# Editing a minibinder against a TrmE N-terminal domain protein

The target was the GTP-binding protein TrmE N-terminal domain-containing protein from a Verrucomicrobiota bacterium.

Target sequence: MPFRLEAGVNRSIVPGETIAAISTAAGEAAIALVRISGEDAIAVADKIFRGKQRASDLQSHTQHLGEIIEDGVTIDQAMLAVHRAPTSYTGEDLVEISCHGGTLVTTKVLETCLRAGARAARPGEFTERAYLNGAAHRDHRACRSVDGFSRGRNFAG

Starting binder: SDDFEMPSEPEDEKDLEEALKQFMKYVKDEKGLKKALAKLAKDLKGPEFLKALEEAMKAAKKSGSSEYFLMMAGFVRNARRYRERKAAKAAQ

In silico complex, binder last:
Amino acid sequence: MPFRLEAGVNRSIVPGETIAAISTAAGEAAIALVRISGEDAIAVADKIFRGKQRASDLQSHTQHLGEIIEDGVTIDQAMLAVHRAPTSYTGEDLVEISCHGGTLVTTKVLETCLRAGARAARPGEFTERAYLNGAAHRDHRACRSVDGFSRGRNFAG
Amino acid sequence: SDDFEMPSEPEDEKDLEEALKQFMKYVKDEKGLKKALAKLAKDLKGPEFLKALEEAMKAAKKSGSSEYFLMMAGFVRNARRYRERKAAKAAQ
Repeated sequence: MPFRLEAGVNRSIVPGETIAAISTAAGEAAIALVRISGEDAIAVADKIFRGKQRASDLQSHTQHLGEIIEDGVTIDQAMLAVHRAPTSYTGEDLVEISCHGGTLVTTKVLETCLRAGARAARPGEFTERAYLNGAAHRDHRACRSVDGFSRGRNFAG
Repeated sequence: SDDFEMPSEPEDEKDLEEALKQFMKYVKDEKGLKKALAKLAKDLKGPEFLKALEEAMKAAKKSGSSEYFLMMAGFVRNARRYRERKAAKAAQ
């Protein structure tokens, strides 16, 4: 194998597996947020979202009413937002599903995302991707000299 | 069914106003909710905005419609985030 000395960490940020997780439920309304992030986030949404338009046809930064469907059965009605890379929380393609905040429904929506191709996110993984993509994207010329920070610390639980 | 969309990250009050117009067009046969949405549009910049948000949310819950509930909850979330961003900017 040819040897190559990569500058700094040499751990390039590769868009990872498509991950999903239940986020914090929104304020006074008893709704829950399920997020999907990664290379196939929009493709997963296309498999499970039924609206007037397909998830892949939606404009970035818009929110749309529709249904979450699995095997022809409506799991819940939902609002779905698409945020295309790089202008998203994680810097990747990101889908947000707002659904009813009941534990059973929210869990079913997450499980539907997982069966459609997402992996369950590890604790803090959305924040970790946001940090790594933001640092690499925003400061790539400057950050090559400050690699030590990202190696030595873990602030998220 | 009819399509419904709104900005997920409104940039100004015009975005909020447009979302309310789309919401009011989408709502059928729910006079209480329509009245609450119209009042919310009137009070968008006013001192009664938060109260109008609460009344609209109550009206959406009272409608018994899952769609109207989710749509209203989405609007409330976007409006609160917008006002927070605006307040943070004004404090600079």

All structures and outcomes were computed predictions, and none was confirmed by experiment.

## Round 1: M to F at position 71

In the binder's fourth helix, M71 rested against target L65. With F there, the binder was predicted to bind far less readily, and the starting design remained the current lead. The variant could not be placed reliably on the target. Perhaps a rigid ring did not fit where flexible methionine had.

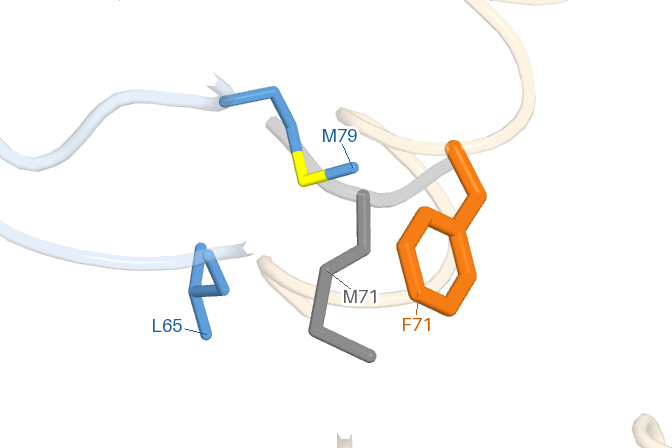
M to F at position 71, with the old side chain gray, the new one orange, and target L65 and M79 blue. These views use one predicted model apiece and draw its polar contacts as dashes; the text goes by what most predictions agree on, which may be fewer bonds.

## Round 2: E to S at position 5

E5, on the binder's strand, lay against target H64. Carrying serine, the modelled complex appeared more stable, and this variant became the current lead. S5 touched the same histidine, so the contacts did not explain the gain.

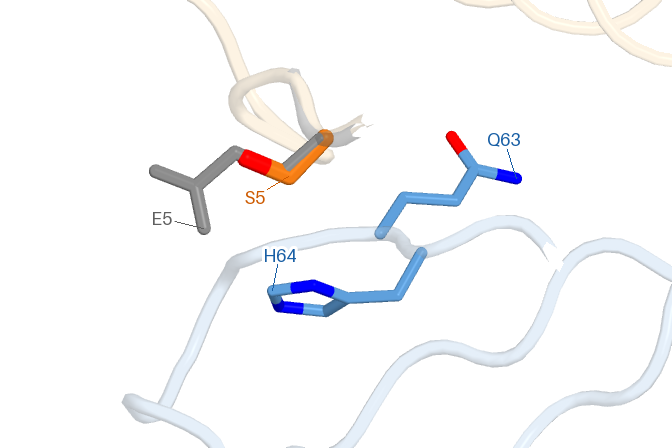
E to S at position 5, beside target Q63 and H64.

## Round 3: E to V at position 67

Binder E67, in the fourth helix, touched target L65 and hydrogen-bonded to target Q77. The valine variant's predicted affinity was about the same, and the edit was not kept. V67 touched both residues without the hydrogen bond, suggesting that packing could stand in for it.

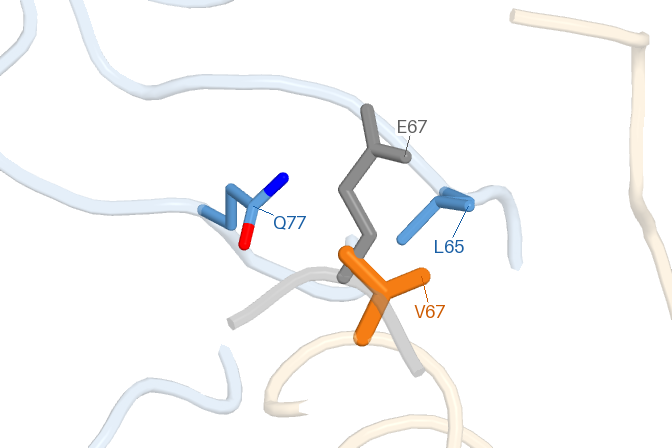
E to V at position 67, beside target L65 and Q77.

## Round 4: A to K at position 73

Further along that helix, A73 sat against target I31. With lysine, computed affinity was roughly preserved, and the current lead stood. K73 still met I31, and binder R80 gained a salt bridge to target E28, but binder F69 lost target A30 and I31. These changes may have cancelled out.

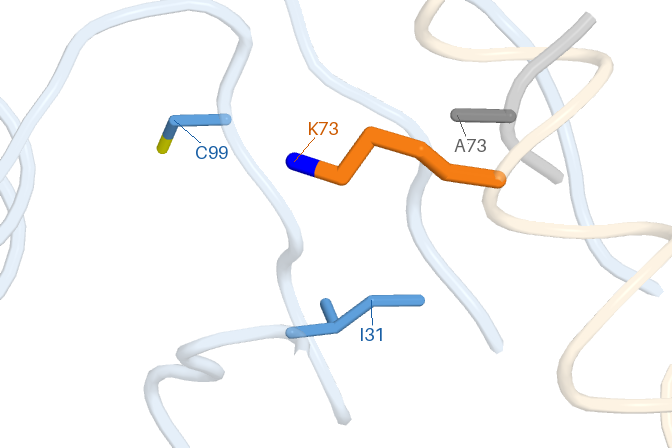
A to K at position 73, with target I31 and C99.

## Round 5: N to E at position 78

N78, also in the fourth helix, hydrogen-bonded to target Q63. Predicted affinity was about maintained with glutamate, which was not adopted. E78 lost that bond and lay near the like-charged target E96. The binder shifted, forming hydrogen bonds from its P7 and G74 to target Q63 and from its R77 to target S98, which possibly compensated.

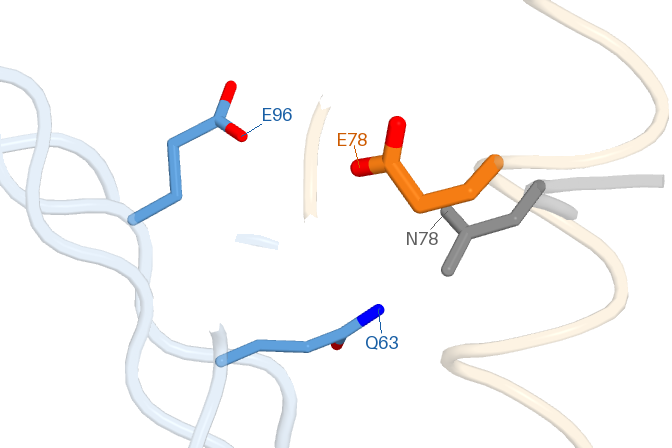
N to E at position 78, with target Q63 and E96.

## Round 6: R to H at position 80

Binder R80, late in the fourth helix, only grazed target G27. The computed outcome for histidine was negative for binding, and the edit was dropped. H80 had no lasting target contact, while new polar contacts appeared elsewhere, leaving the decline without a clear explanation.

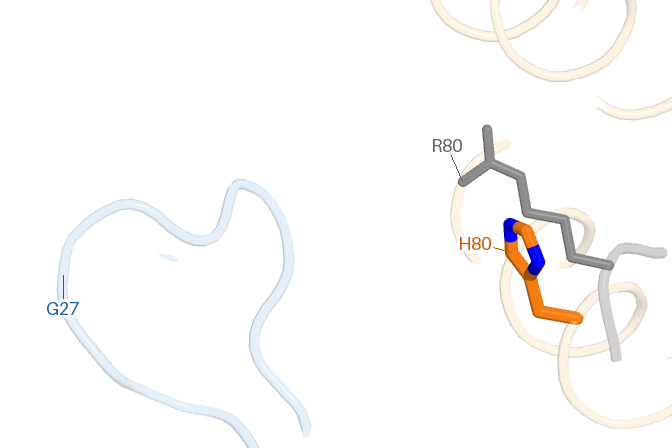
R to H at position 80, with target G27.

## Round 7: E to D at position 67

This edit shortened the binder side chain that reached target L65 and Q77, keeping its charge. The binder was expected to bind much as before, so E67 stayed. D67 touched L65 but made no hydrogen bond to Q77. As with valine, that bond seemed dispensable.

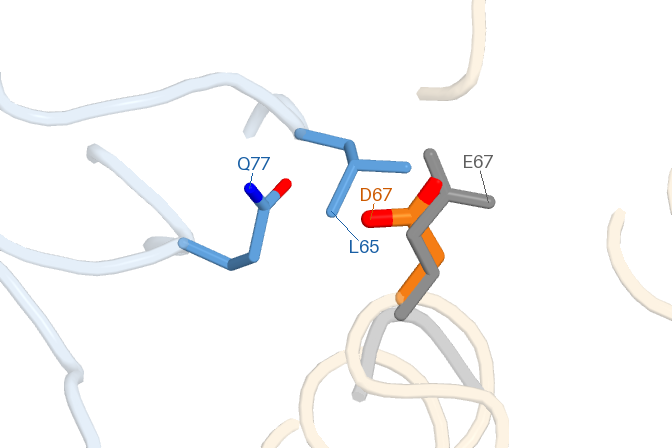
E to D at position 67, beside target L65 and Q77.

## Round 8: F to Y at position 4

F4, on the binder's strand, paired its backbone with target L65 and nestled against L65 and target M79. With tyrosine, the modelled complex appeared less stable, and F4 was retained. Y4 kept the backbone bond and M79 but no longer packed against L65, while binder M6 lost its packing with target Q63. The added hydroxyl probably suited this nonpolar patch poorly.

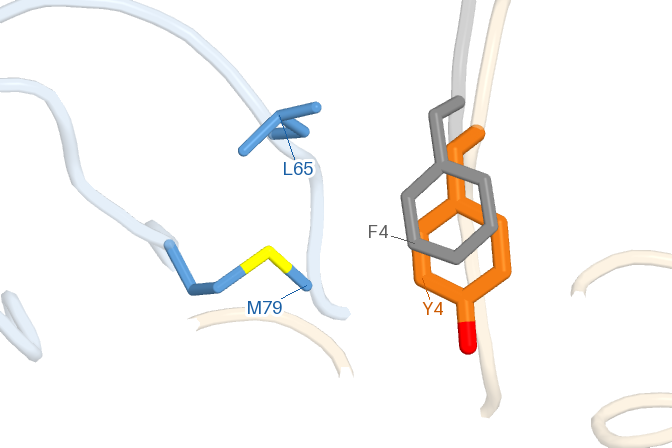
F to Y at position 4, beside target L65 and M79.

## Round 9: L to F at position 70

Binder L70, in the fourth helix, was tucked among target Q77, A78, C99 and H100. The phenylalanine variant's predicted affinity was far lower, and it was discarded. F70 traded A78 for target I31, while target H100 lost its hydrogen bond with binder S66 and its contact with binder F69. The ring was likely too bulky, disturbing its neighbours.

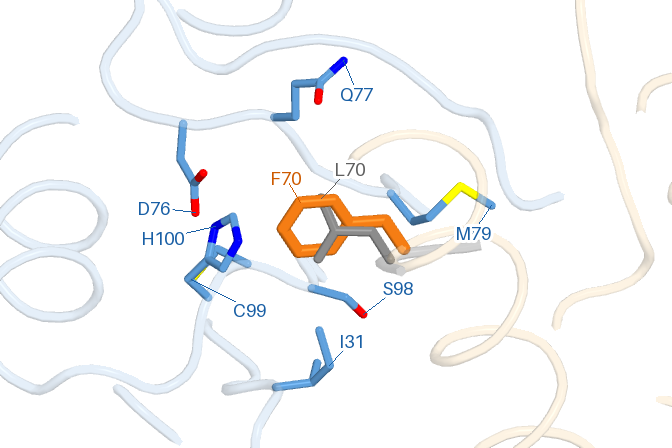
L to F at position 70, among target I31, Q77, C99 and H100.

## Round 10: S to A at position 8

S8, in the loop after the binder's strand, touched target H61, T62 and Q63, and both its backbone and its hydroxyl bonded to the H61 backbone. With alanine, computed affinity was essentially preserved, and the current lead was unchanged. A8 kept the bond between backbones and touched H61 and T62, so the hydroxyl apparently added little.

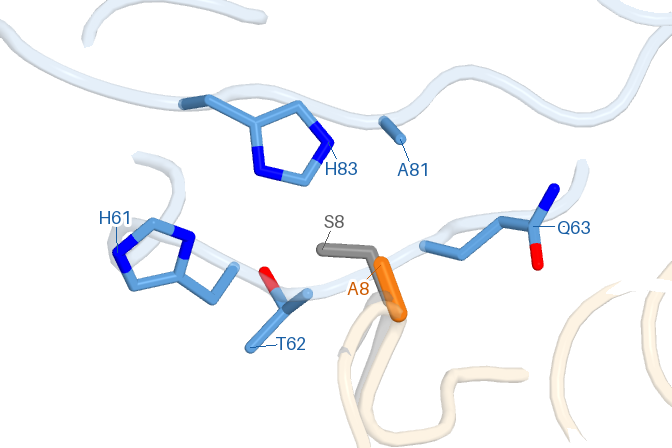
S to A at position 8, with the old binder laid onto the new pose near target H61, T62 and Q63.

## Round 11: K to F at position 61

Binder K61, in the third helix, had no consistent contact with the target. Predicted affinity decreased with phenylalanine, so lysine stayed. F61 had no such contact either, and the interface offered no explanation.

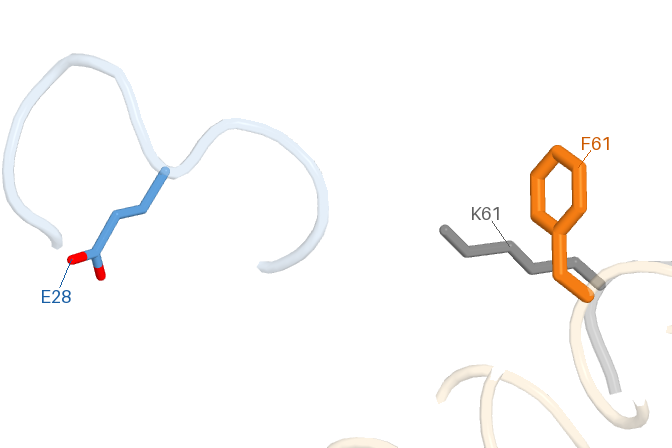
K to F at position 61, with target E28.

## Round 12: S to E at position 66

Binder S66, early in the fourth helix, hydrogen-bonded to target Q77 and H100. Glutamate was computed to be unfavorable for binding and was set aside. E66 leaned on H100 and made neither bond, probably because it was too long to reproduce serine's geometry.

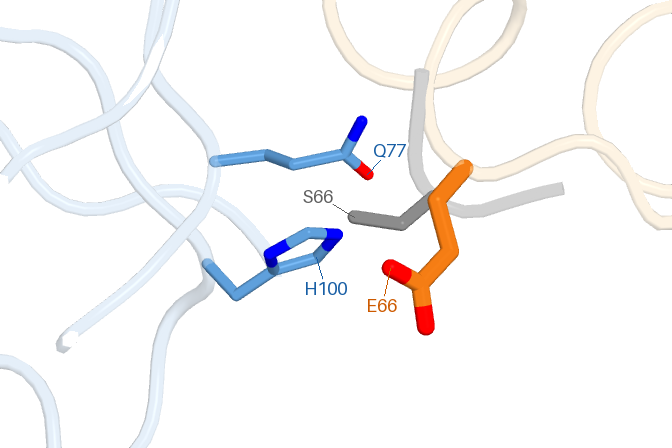
S to E at position 66, beside target Q77 and H100.

## Round 13: S to D at position 8

This edit placed a negative charge where binder S8 met target H61, T62 and Q63. The binder was predicted to bind far less readily, and serine stayed. D8 kept the backbone bond and added hydrogen bonds to target Q63 and H83, but lay close to target E96. Repulsion and extra bulk plausibly outweighed the new bonds.

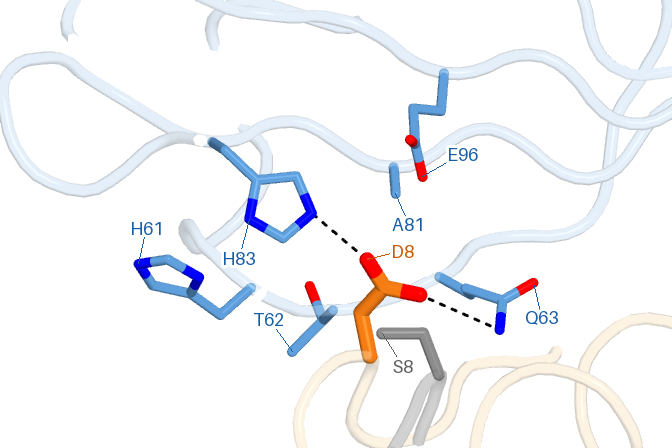
S to D at position 8, with target H61, Q63, H83 and E96.

## Round 14: S to F at position 8

Here an uncharged ring replaced the same serine beside target H61, T62 and Q63. The modelled complex appeared less stable than the current lead, which was retained. F8 reached target A81 and H83 but lost T62. Since alanine had been tolerated, size seemed a likelier cause than the missing hydroxyl.

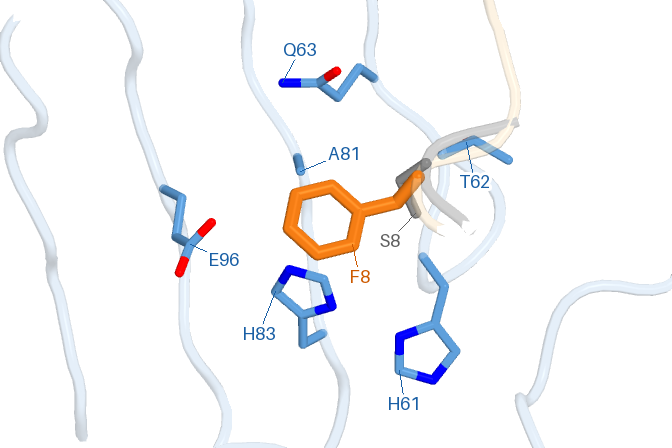
S to F at position 8, with the old binder laid onto the new pose near target H61, A81 and H83.

## Round 15: S to R at position 8 and E to D at position 9

Binder S8 lay along target H61 to Q63, and its loop neighbour E9 touched target H83. The double variant's predicted affinity was lower, and neither edit was kept. R8 formed a salt bridge with target E96, but D9 only brushed the target, and binder Y26 lost target L65. Bulk at position 8 may again have hurt, although the two effects could not be separated.

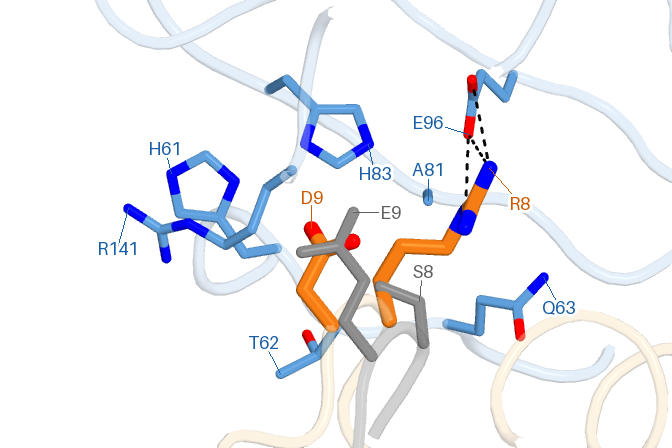
S to R at position 8 and E to D at position 9, with target H61, H83 and E96.

## Round 16: S to P at position 5 and E to D at position 67

Binder S5 touched target H64, while binder E67 met target L65 and Q77. With both edits, computed affinity fell sharply, and the pair was rejected. P5 still touched H64 and D67 still touched L65, but the binder shifted, and its F4 lost both the backbone bond to L65 and contact with target M79. Aspartate alone had been neutral, which implicated proline. Its ring restricts the backbone and probably distorted the strand.

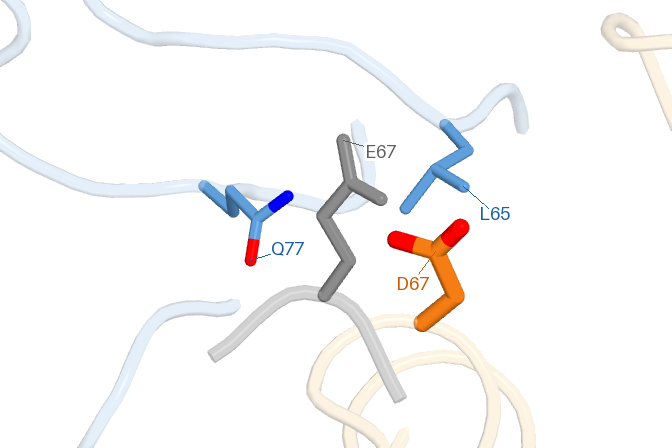
E to D at position 67, beside target L65 and Q77.

## Round 17: S to A at position 8 and G to V at position 74

Binder S8 contacted target H61, T62 and Q63, whereas G74, in the fourth helix, had no persistent target partner. Predicted affinity increased, and both edits were carried forward. A8 kept the backbone bond to H61, while V74 and binder M6 both gained contact with target M79. Alanine alone had been neutral, so valine likely supplied the gain by filling space beside the nonpolar methionine.

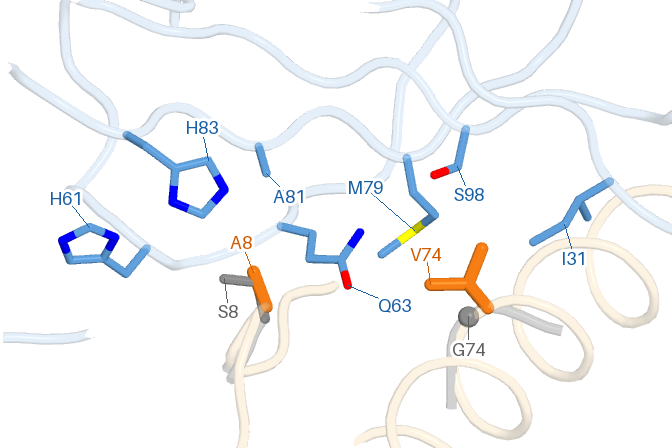
S to A at position 8 and G to V at position 74, with target H61, Q63 and M79.

## The final design and what the target favored

The best design came from round 17 and carried E to S at position 5, S to A at position 8 and G to V at position 74. Its interface was confidently modelled, and its predicted binding was far better than the starting binder's.

Final binder: SDDFSMPAEPEDEKDLEEALKQFMKYVKDEKGLKKALAKLAKDLKGPEFLKALEEAMKAAKKSGSSEYFLMMAVFVRNARRYRERKAAKAAQ

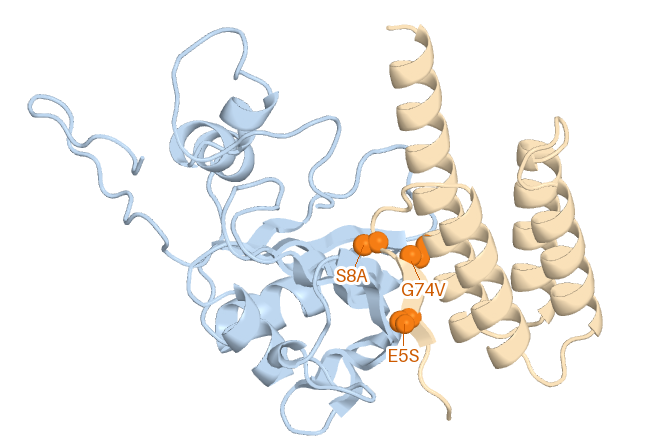
The final complex, with the target pale blue, the binder pale orange and the changed side chains as orange spheres.

The predictions favored a binder whose backbone at positions 4, 6 and 8 paired with target L65, Q63 and H61. Along this stretch they preferred phenylalanine over tyrosine at 4, serine over glutamate at 5, and a small, uncharged residue at 8.

In the binder's fourth helix, they favored serine at 66 beside target Q77 and H100, and nonpolar side chains without rings at 70, 71 and 74 (leucine, methionine and probably valine), around target L65 and M79. Positions 67, 73 and 78 tolerated the replacements tried.

The predictions argued most strongly against phenylalanine at 70 or 71, aspartate at 8 near target E96 and, probably, proline in the strand. They also favored keeping binder K61 and R80, for reasons the contacts did not reveal.